# Nanobody mutations against a CBS domain-containing protein

The target, a CBS domain-containing protein: MEDVSGVSNTKATKAKKVHIIHSKRRLLMLQRKEELSHNIRYISKVPVSLVMDTEFLTLHPSDSLSKLVQELRGEESSAVVIDGEGKLLGFVTMKDLLNFFAPPKRYSIVGLDLLKRYSINRASRVEDIMVKKPITIHVDENLGRAIQIMLETGKHHLPVVDDENRVHGVLEVKDIIRLIRIVSY

The starting nanobody, numbered sequentially along its chain: QVQLQESGGGLVQPGGSLRLSCAASGFTISDYNIYWVRQAPEKGLEWVSTIAAGDGRPYYADSVKGRFTVSRDNAKNTLYLQMNSLKPEDAAQYYCAKLPRNRKSDEPDYRGQGTQVTVSS

Predicted starting complex, target first:
């Protein structure tokens, strides 16, 4: 059981002003969750292929980390990693890149050479940081299934593949939200 | 600047037909996926049909498949929804809507004002 507001409300509290503000904020979050659930139910049959981004960034596992950093800029937030036949080998997001650069906590004061070895190496390749078995969705699936996967896994990006594991696009949470926004006007 | 104008709604008997139009201005209709959605009283919005950018491949919700046909006239920059074998449950306000082509576009989402379809004897 999960609370959409992210607030654990296992105990009821009756502090006058603080309770009123907390209760009102919680009610607003529940109302928005109900609106979203309702609208998702009505759009759940929309094919993933109509909403996905078909202009996604592609990389190969042997591409340098430097190329990855240069390509993941501006509007690009993710990249699919493919083989020579266009089949999915992995997936990389900006978050994965940031995690790779993060210094180890116990080496934050010392170990500058160690930090360079683990955080960034110009000779490193895309395959060293990519998610090698990313969670995907089939190109024939609908948004209802995509939303279920995103909620169950916490993933905000889903590579879209066919039966031969070829990449057709990338679906992001914000692609779905744009469609929901239309129905909320 | 960008506008979508629905028309063609009206009163029809069960089993009858209507043709809705969605006239677009300020953009080229064939560059975008254009959605037909509908809203009945006391219900949320329901996806009805989409015509894909480029080749114009049509998509339909199960509830209307076989009865509705979406089409596009690029010369008139207009989308159509041919609705045959209408049922009482098809009665709704019908809207056409445009989403940005991709995530890199600064273009806003647009939805028309809608056109009312009433199905009754």

All structures and outcomes here come from a computational model, and none is a laboratory measurement.

## 1. Arg103Tyr

What happens when tyrosine replaces Arg103 in the binder's CDR3 loop?

Prediction: Arg103Tyr reduces predicted binding. The arginine forms salt bridges with the target's Asp53, Glu172 and Asp175 and hydrogen-bonds to its Val170 backbone. The variant cannot be placed reliably, but neutral tyrosine probably suits this acidic patch poorly. The starting nanobody remains the working design.

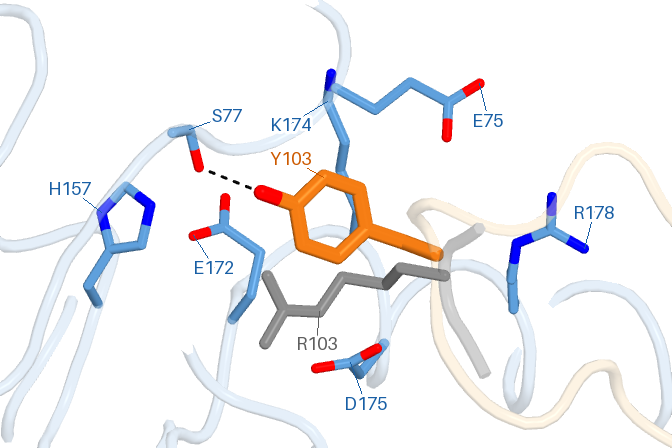
Arg103Tyr, with the old side chain gray, the new one orange, and target residues including Glu172, Lys174 and Asp175 blue. Dashes in these pictures mark polar contacts in a single prediction; some don't hold up in repeat predictions, and the text doesn't count them.

## 2. Leu99Glu

How does glutamate fare at CDR3 position 99?

Prediction: Leu99Glu scores below the working design and is dropped. Leucine rests against the target's Arg178, Leu179 and Ile182. The variant's binding arrangement is uncertain, though burying a charge against this largely nonpolar helix surface is plausibly costly.

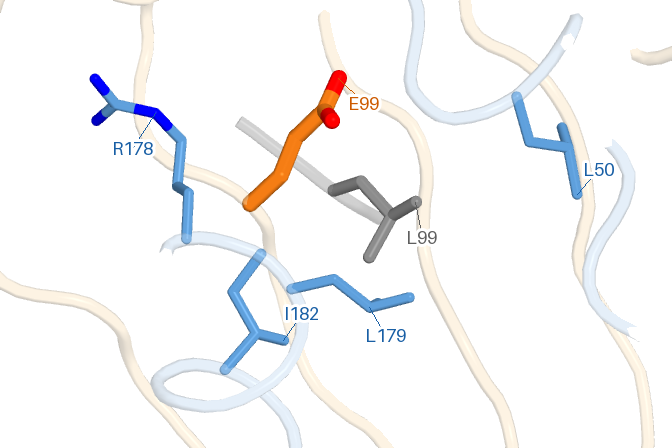
Leu99Glu beside the target's Leu50, Arg178, Leu179 and Ile182.

## 3. Leu99Tyr/Pro100Ser

What follows from changing these two CDR3 neighbors together?

Prediction: Leu99Tyr/Pro100Ser brings a predicted gain and becomes the working design. Tyrosine keeps leucine's contacts, reaches the target's Val51, and hydrogen-bonds to its Arg178 and the backbones of Val51 and Asp175. Ser100 trades proline's packing against target Arg178 for a hydrogen bond from its own backbone. The new bonds may outweigh a lost salt bridge from binder Asp109 to target Arg181, but neither mutation can be credited alone.

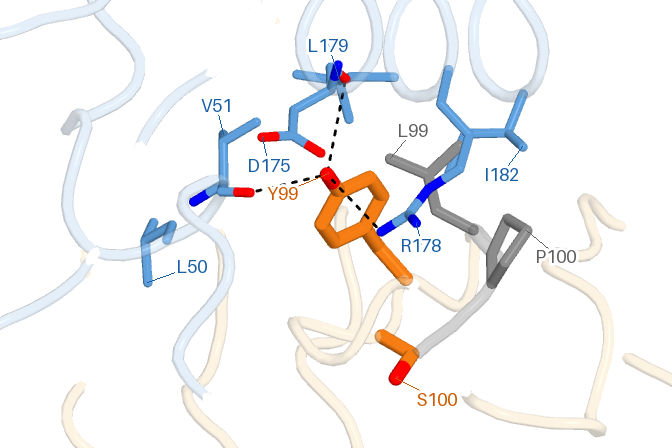
Leu99Tyr/Pro100Ser with the target's Val51, Asp175, Arg178, Leu179 and Ile182.

## 4. Tyr59Trp/Tyr99Ile

What is the effect of tryptophan in CDR2 combined with isoleucine in CDR3?

Prediction: Tyr59Trp/Tyr99Ile is predicted to weaken binding and is set aside. Trp59 touches the target's Pro47 and Leu50, as tyrosine does. Ile99 retains only target Leu179 and Ile182 and makes no hydrogen bonds to the target. This points toward position 99, although the two effects are not separated.

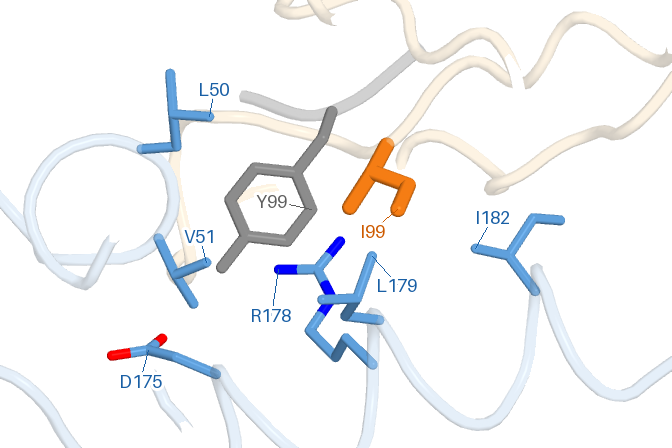
Tyr99Ile near the target's Val51, Leu179 and Ile182.

## 5. Tyr99Arg

How does arginine compare with tyrosine at binder position 99?

Prediction: Tyr99Arg causes a large predicted loss, so tyrosine stays. Arginine keeps the hydrogen bonds to the target's Val51 and Asp175 backbones and adds a salt bridge with Asp175. However, it loses target Leu179 and brings a positive charge close to target Arg178. Repulsion and the missing ring probably cost more than the salt bridge returns.

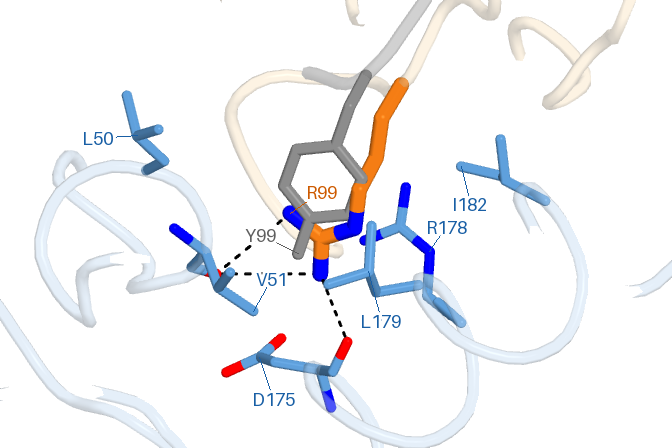
Tyr99Arg among the target's Val51, Asp175, Arg178 and Leu179.

## 6. Asn33Phe/Asn102Ser

What happens when one asparagine changes in CDR1 and another in CDR3?

Prediction: Asn33Phe/Asn102Ser scores far below the working design and is discarded. Beforehand, Asn33 hydrogen-bonds to the target's Leu50 backbone and Asn102 lies against its Glu55. The model finds no dependable arrangement for the variant, so contacts cannot show which mutation is responsible.

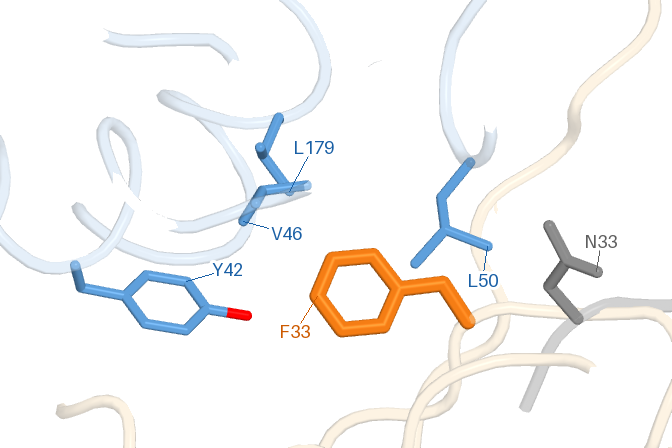
Asn33Phe with the target's Tyr42, Val46, Leu50 and Leu179.

## 7. Tyr99Gln

What does a neutral amide do at binder position 99?

Prediction: Tyr99Gln reduces predicted binding and is not kept. Glutamine touches only the target's Ile182 and reproduces none of tyrosine's hydrogen bonds. Binder Tyr35 also loses its bond to the target's Leu50 backbone. A polar group seems insufficient without the shape to position it.

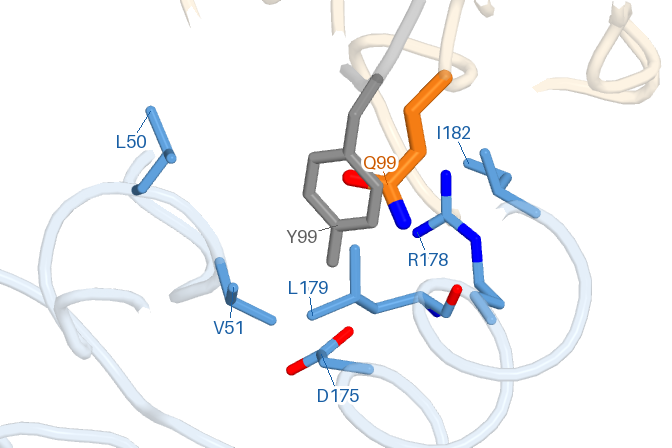
Tyr99Gln beside the target's Leu50, Val51, Asp175 and Ile182.

## 8. Asn33His

How does histidine fare at CDR1 position 33?

Prediction: Asn33His improves predicted binding and joins the working design. Histidine packs against the target's Leu50 instead of bonding to its backbone. Binder Tyr35 gains contact with target Val46, and binder Asn102 gains a hydrogen bond to target Glu55, while binder Arg101 loses some contacts. The benefit may come from the ring's packing or from these wider adjustments.

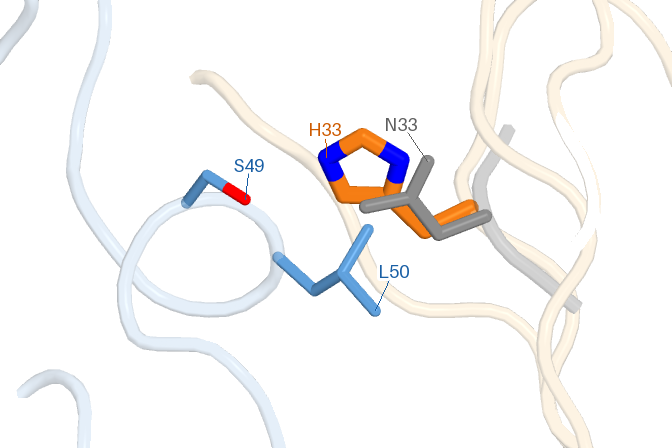
Asn33His next to the target's Ser49 and Leu50.

## 9. Arg103Lys

What results from exchanging one positive residue for another at CDR3 position 103?

Prediction: Arg103Lys is predicted to diminish binding sharply, and arginine is retained. Lysine pairs with the target's Asp53 and Glu76, but gives up the salt bridges to Glu172 and Asp175 and the bond to the Val170 backbone. Together with variant 1, this suggests that the site needs arginine's broad, charged guanidinium group, which can engage several partners at once.

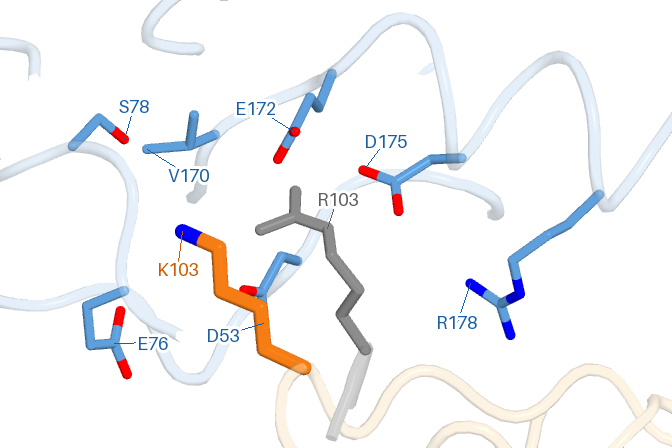
Arg103Lys with the target's Asp53, Glu76, Val170, Glu172 and Asp175.

## 10. Tyr99Met

How does a flexible, nonpolar side chain perform at binder position 99?

Prediction: Tyr99Met gives a predicted loss and is dropped. Methionine still lies against the target's Arg178, Leu179 and Ile182, much like the original leucine. It lacks tyrosine's hydrogen bonds and contact with target Val51, so covering the helix appears to be only part of tyrosine's contribution.

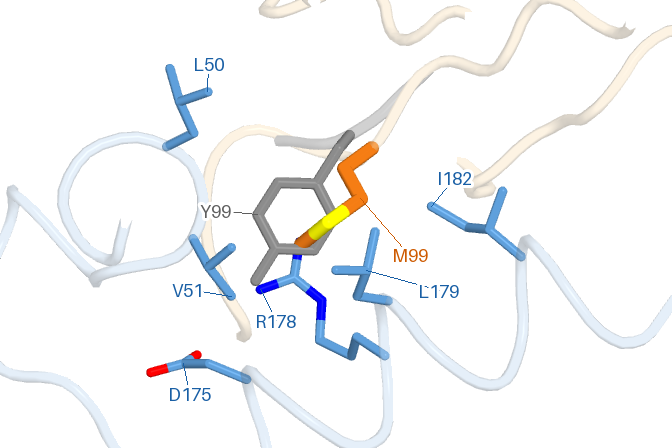
Tyr99Met near the target's Val51, Arg178, Leu179 and Ile182.

## 11. Tyr99Val

What is the effect of a small, branched residue at the same position?

Prediction: With Tyr99Val, predicted binding is greatly reduced, so Tyr99 remains. Valine touches the target's Leu179 and Ile182 but loses Val51, Asp175 and Arg178. Binder Ala97 also loses contact with target Ile182. Valine is probably too short to span the site.

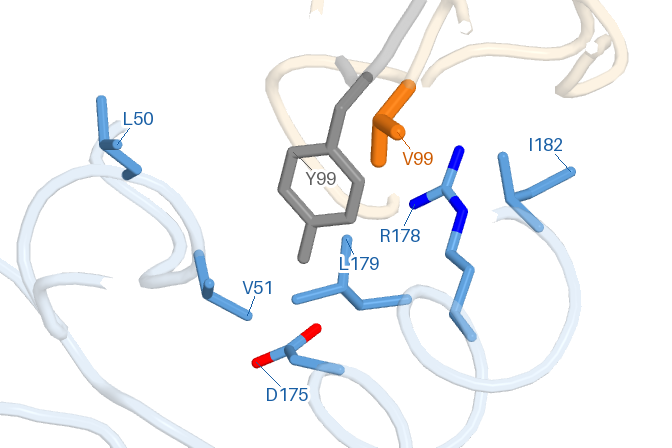
Tyr99Val among the target's Val51, Asp175, Arg178, Leu179 and Ile182.

## 12. Lys104Tyr

What happens when an aromatic ring replaces lysine at CDR3 position 104?

Prediction: Lys104Tyr scores below the working design and is set aside. Both residues contact the target's Glu75 and Glu76, but tyrosine exchanges the Glu76 salt bridge for a hydrogen bond to the Glu75 backbone. This acidic loop seems to prefer a positive partner.

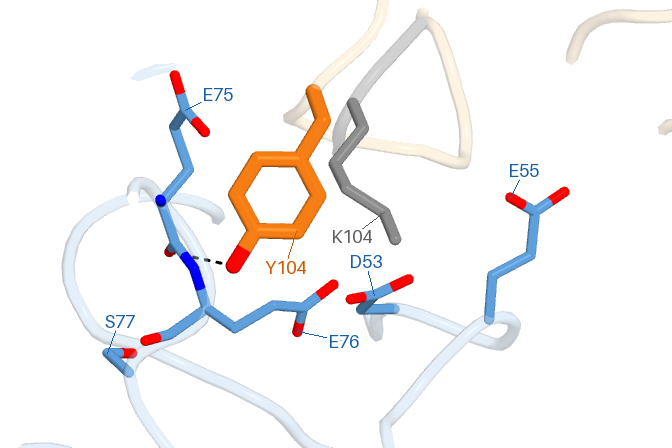
Lys104Tyr beside the target's Glu55, Glu75 and Glu76.

## 13. Arg101Ser

How does serine compare with arginine at CDR3 position 101?

Prediction: Arg101Ser is predicted to strengthen binding and enters the working design. The residue keeps its backbone hydrogen bonds to the target's Thr54, and serine adds a side-chain bond and packing with that threonine. A short hydroxyl side chain apparently fits well here, even though binder Asn102 loses its bond to target Glu55.

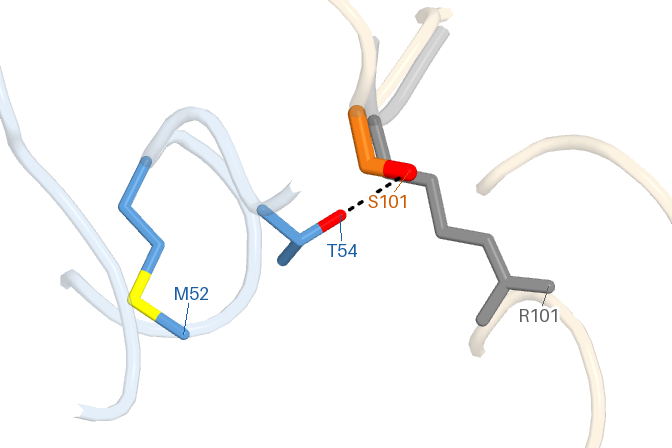
Arg101Ser next to the target's Met52 and Thr54.

## 14. Ser101Lys

What does lysine do at that same binder position?

Prediction: Ser101Lys brings a predicted loss, and serine stays. The backbone bonds to the target's Thr54 survive, but serine's additional bond and packing disappear. Lysine thus resembles the earlier arginine, suggesting that close fit matters more here than positive charge.

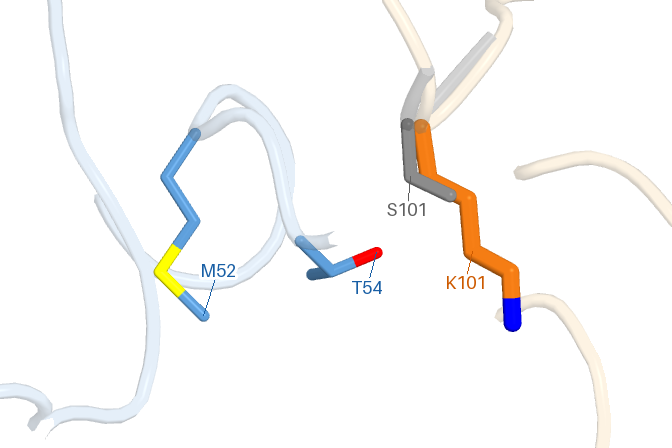
Ser101Lys with the target's Met52 and Thr54.

## 15. Tyr35Phe/Tyr99Arg

What follows from removing a CDR1 hydroxyl while placing arginine at CDR3 position 99?

Prediction: Tyr35Phe/Tyr99Arg reduces predicted binding and is not kept. Phe35 touches the target's Leu50 and Leu179 but loses Val46 and the bond to the Leu50 backbone. Arg99 again pairs with target Asp175 while sitting near the like charge of Arg178, and binder Ser101 loses its hydrogen bonds to target Thr54. The drop is milder than in variant 5, but the working design differs, so Phe35 cannot be assumed to compensate.

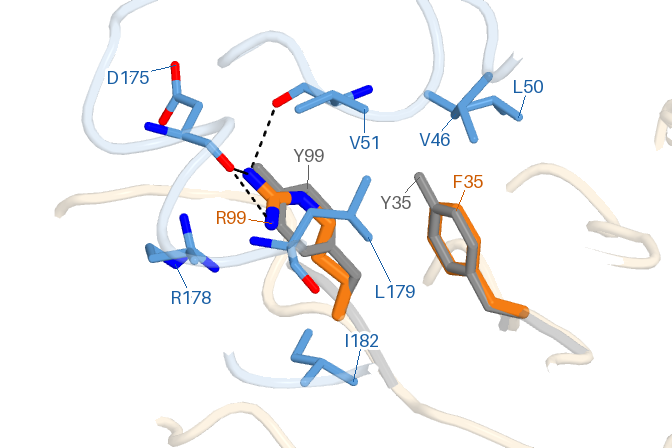
Tyr35Phe/Tyr99Arg with the target's Val46, Leu50, Asp175, Arg178 and Leu179.

## The final design and what the target favors

The best design carries Asn33His/Leu99Tyr/Pro100Ser/Arg101Ser. Its predicted binding is greatly improved over the start, and its interface is modelled with confidence.

Its sequence: QVQLQESGGGLVQPGGSLRLSCAASGFTISDYHIYWVRQAPEKGLEWVSTIAAGDGRPYYADSVKGRFTVSRDNAKNTLYLQMNSLKPEDAAQYYCAKYSSNRKSDEPDYRGQGTQVTVSS

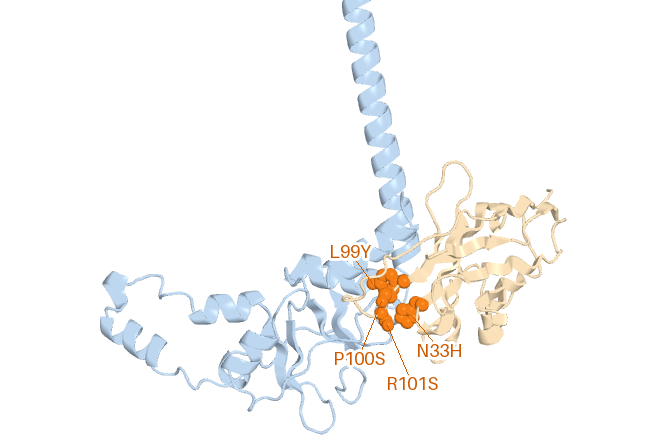
The whole final complex, with the target pale blue, the binder pale orange, and the side chains that differ from the start as orange spheres.

The predictions favor an interface anchored by the binder's Tyr99 and Arg103. Tyrosine, accompanied by Ser100, covers the target's helix at Arg178, Leu179 and Ile182 while bonding to the backbones of Val51 and Asp175. Arginine engages the target's acidic cluster of Asp53, Glu172 and Asp175. Around these anchors, the model prefers a small hydroxyl side chain at 101 beside target Thr54, a positive charge at 104 facing target Glu76, and histidine at 33 against target Leu50.

The binder's Tyr35 and Tyr59 supply aromatic packing, though neither is changed alone. Its framework residues Val37, Leu45 and Trp47 add nonpolar contacts whose importance is untested.

The predictions argue against charged, smaller or more flexible replacements for Tyr99, long basic residues at 101, tyrosine at 104, and the Asn33Phe/Asn102Ser pair. They also disfavor replacing Arg103, even with a lysine that preserves its charge.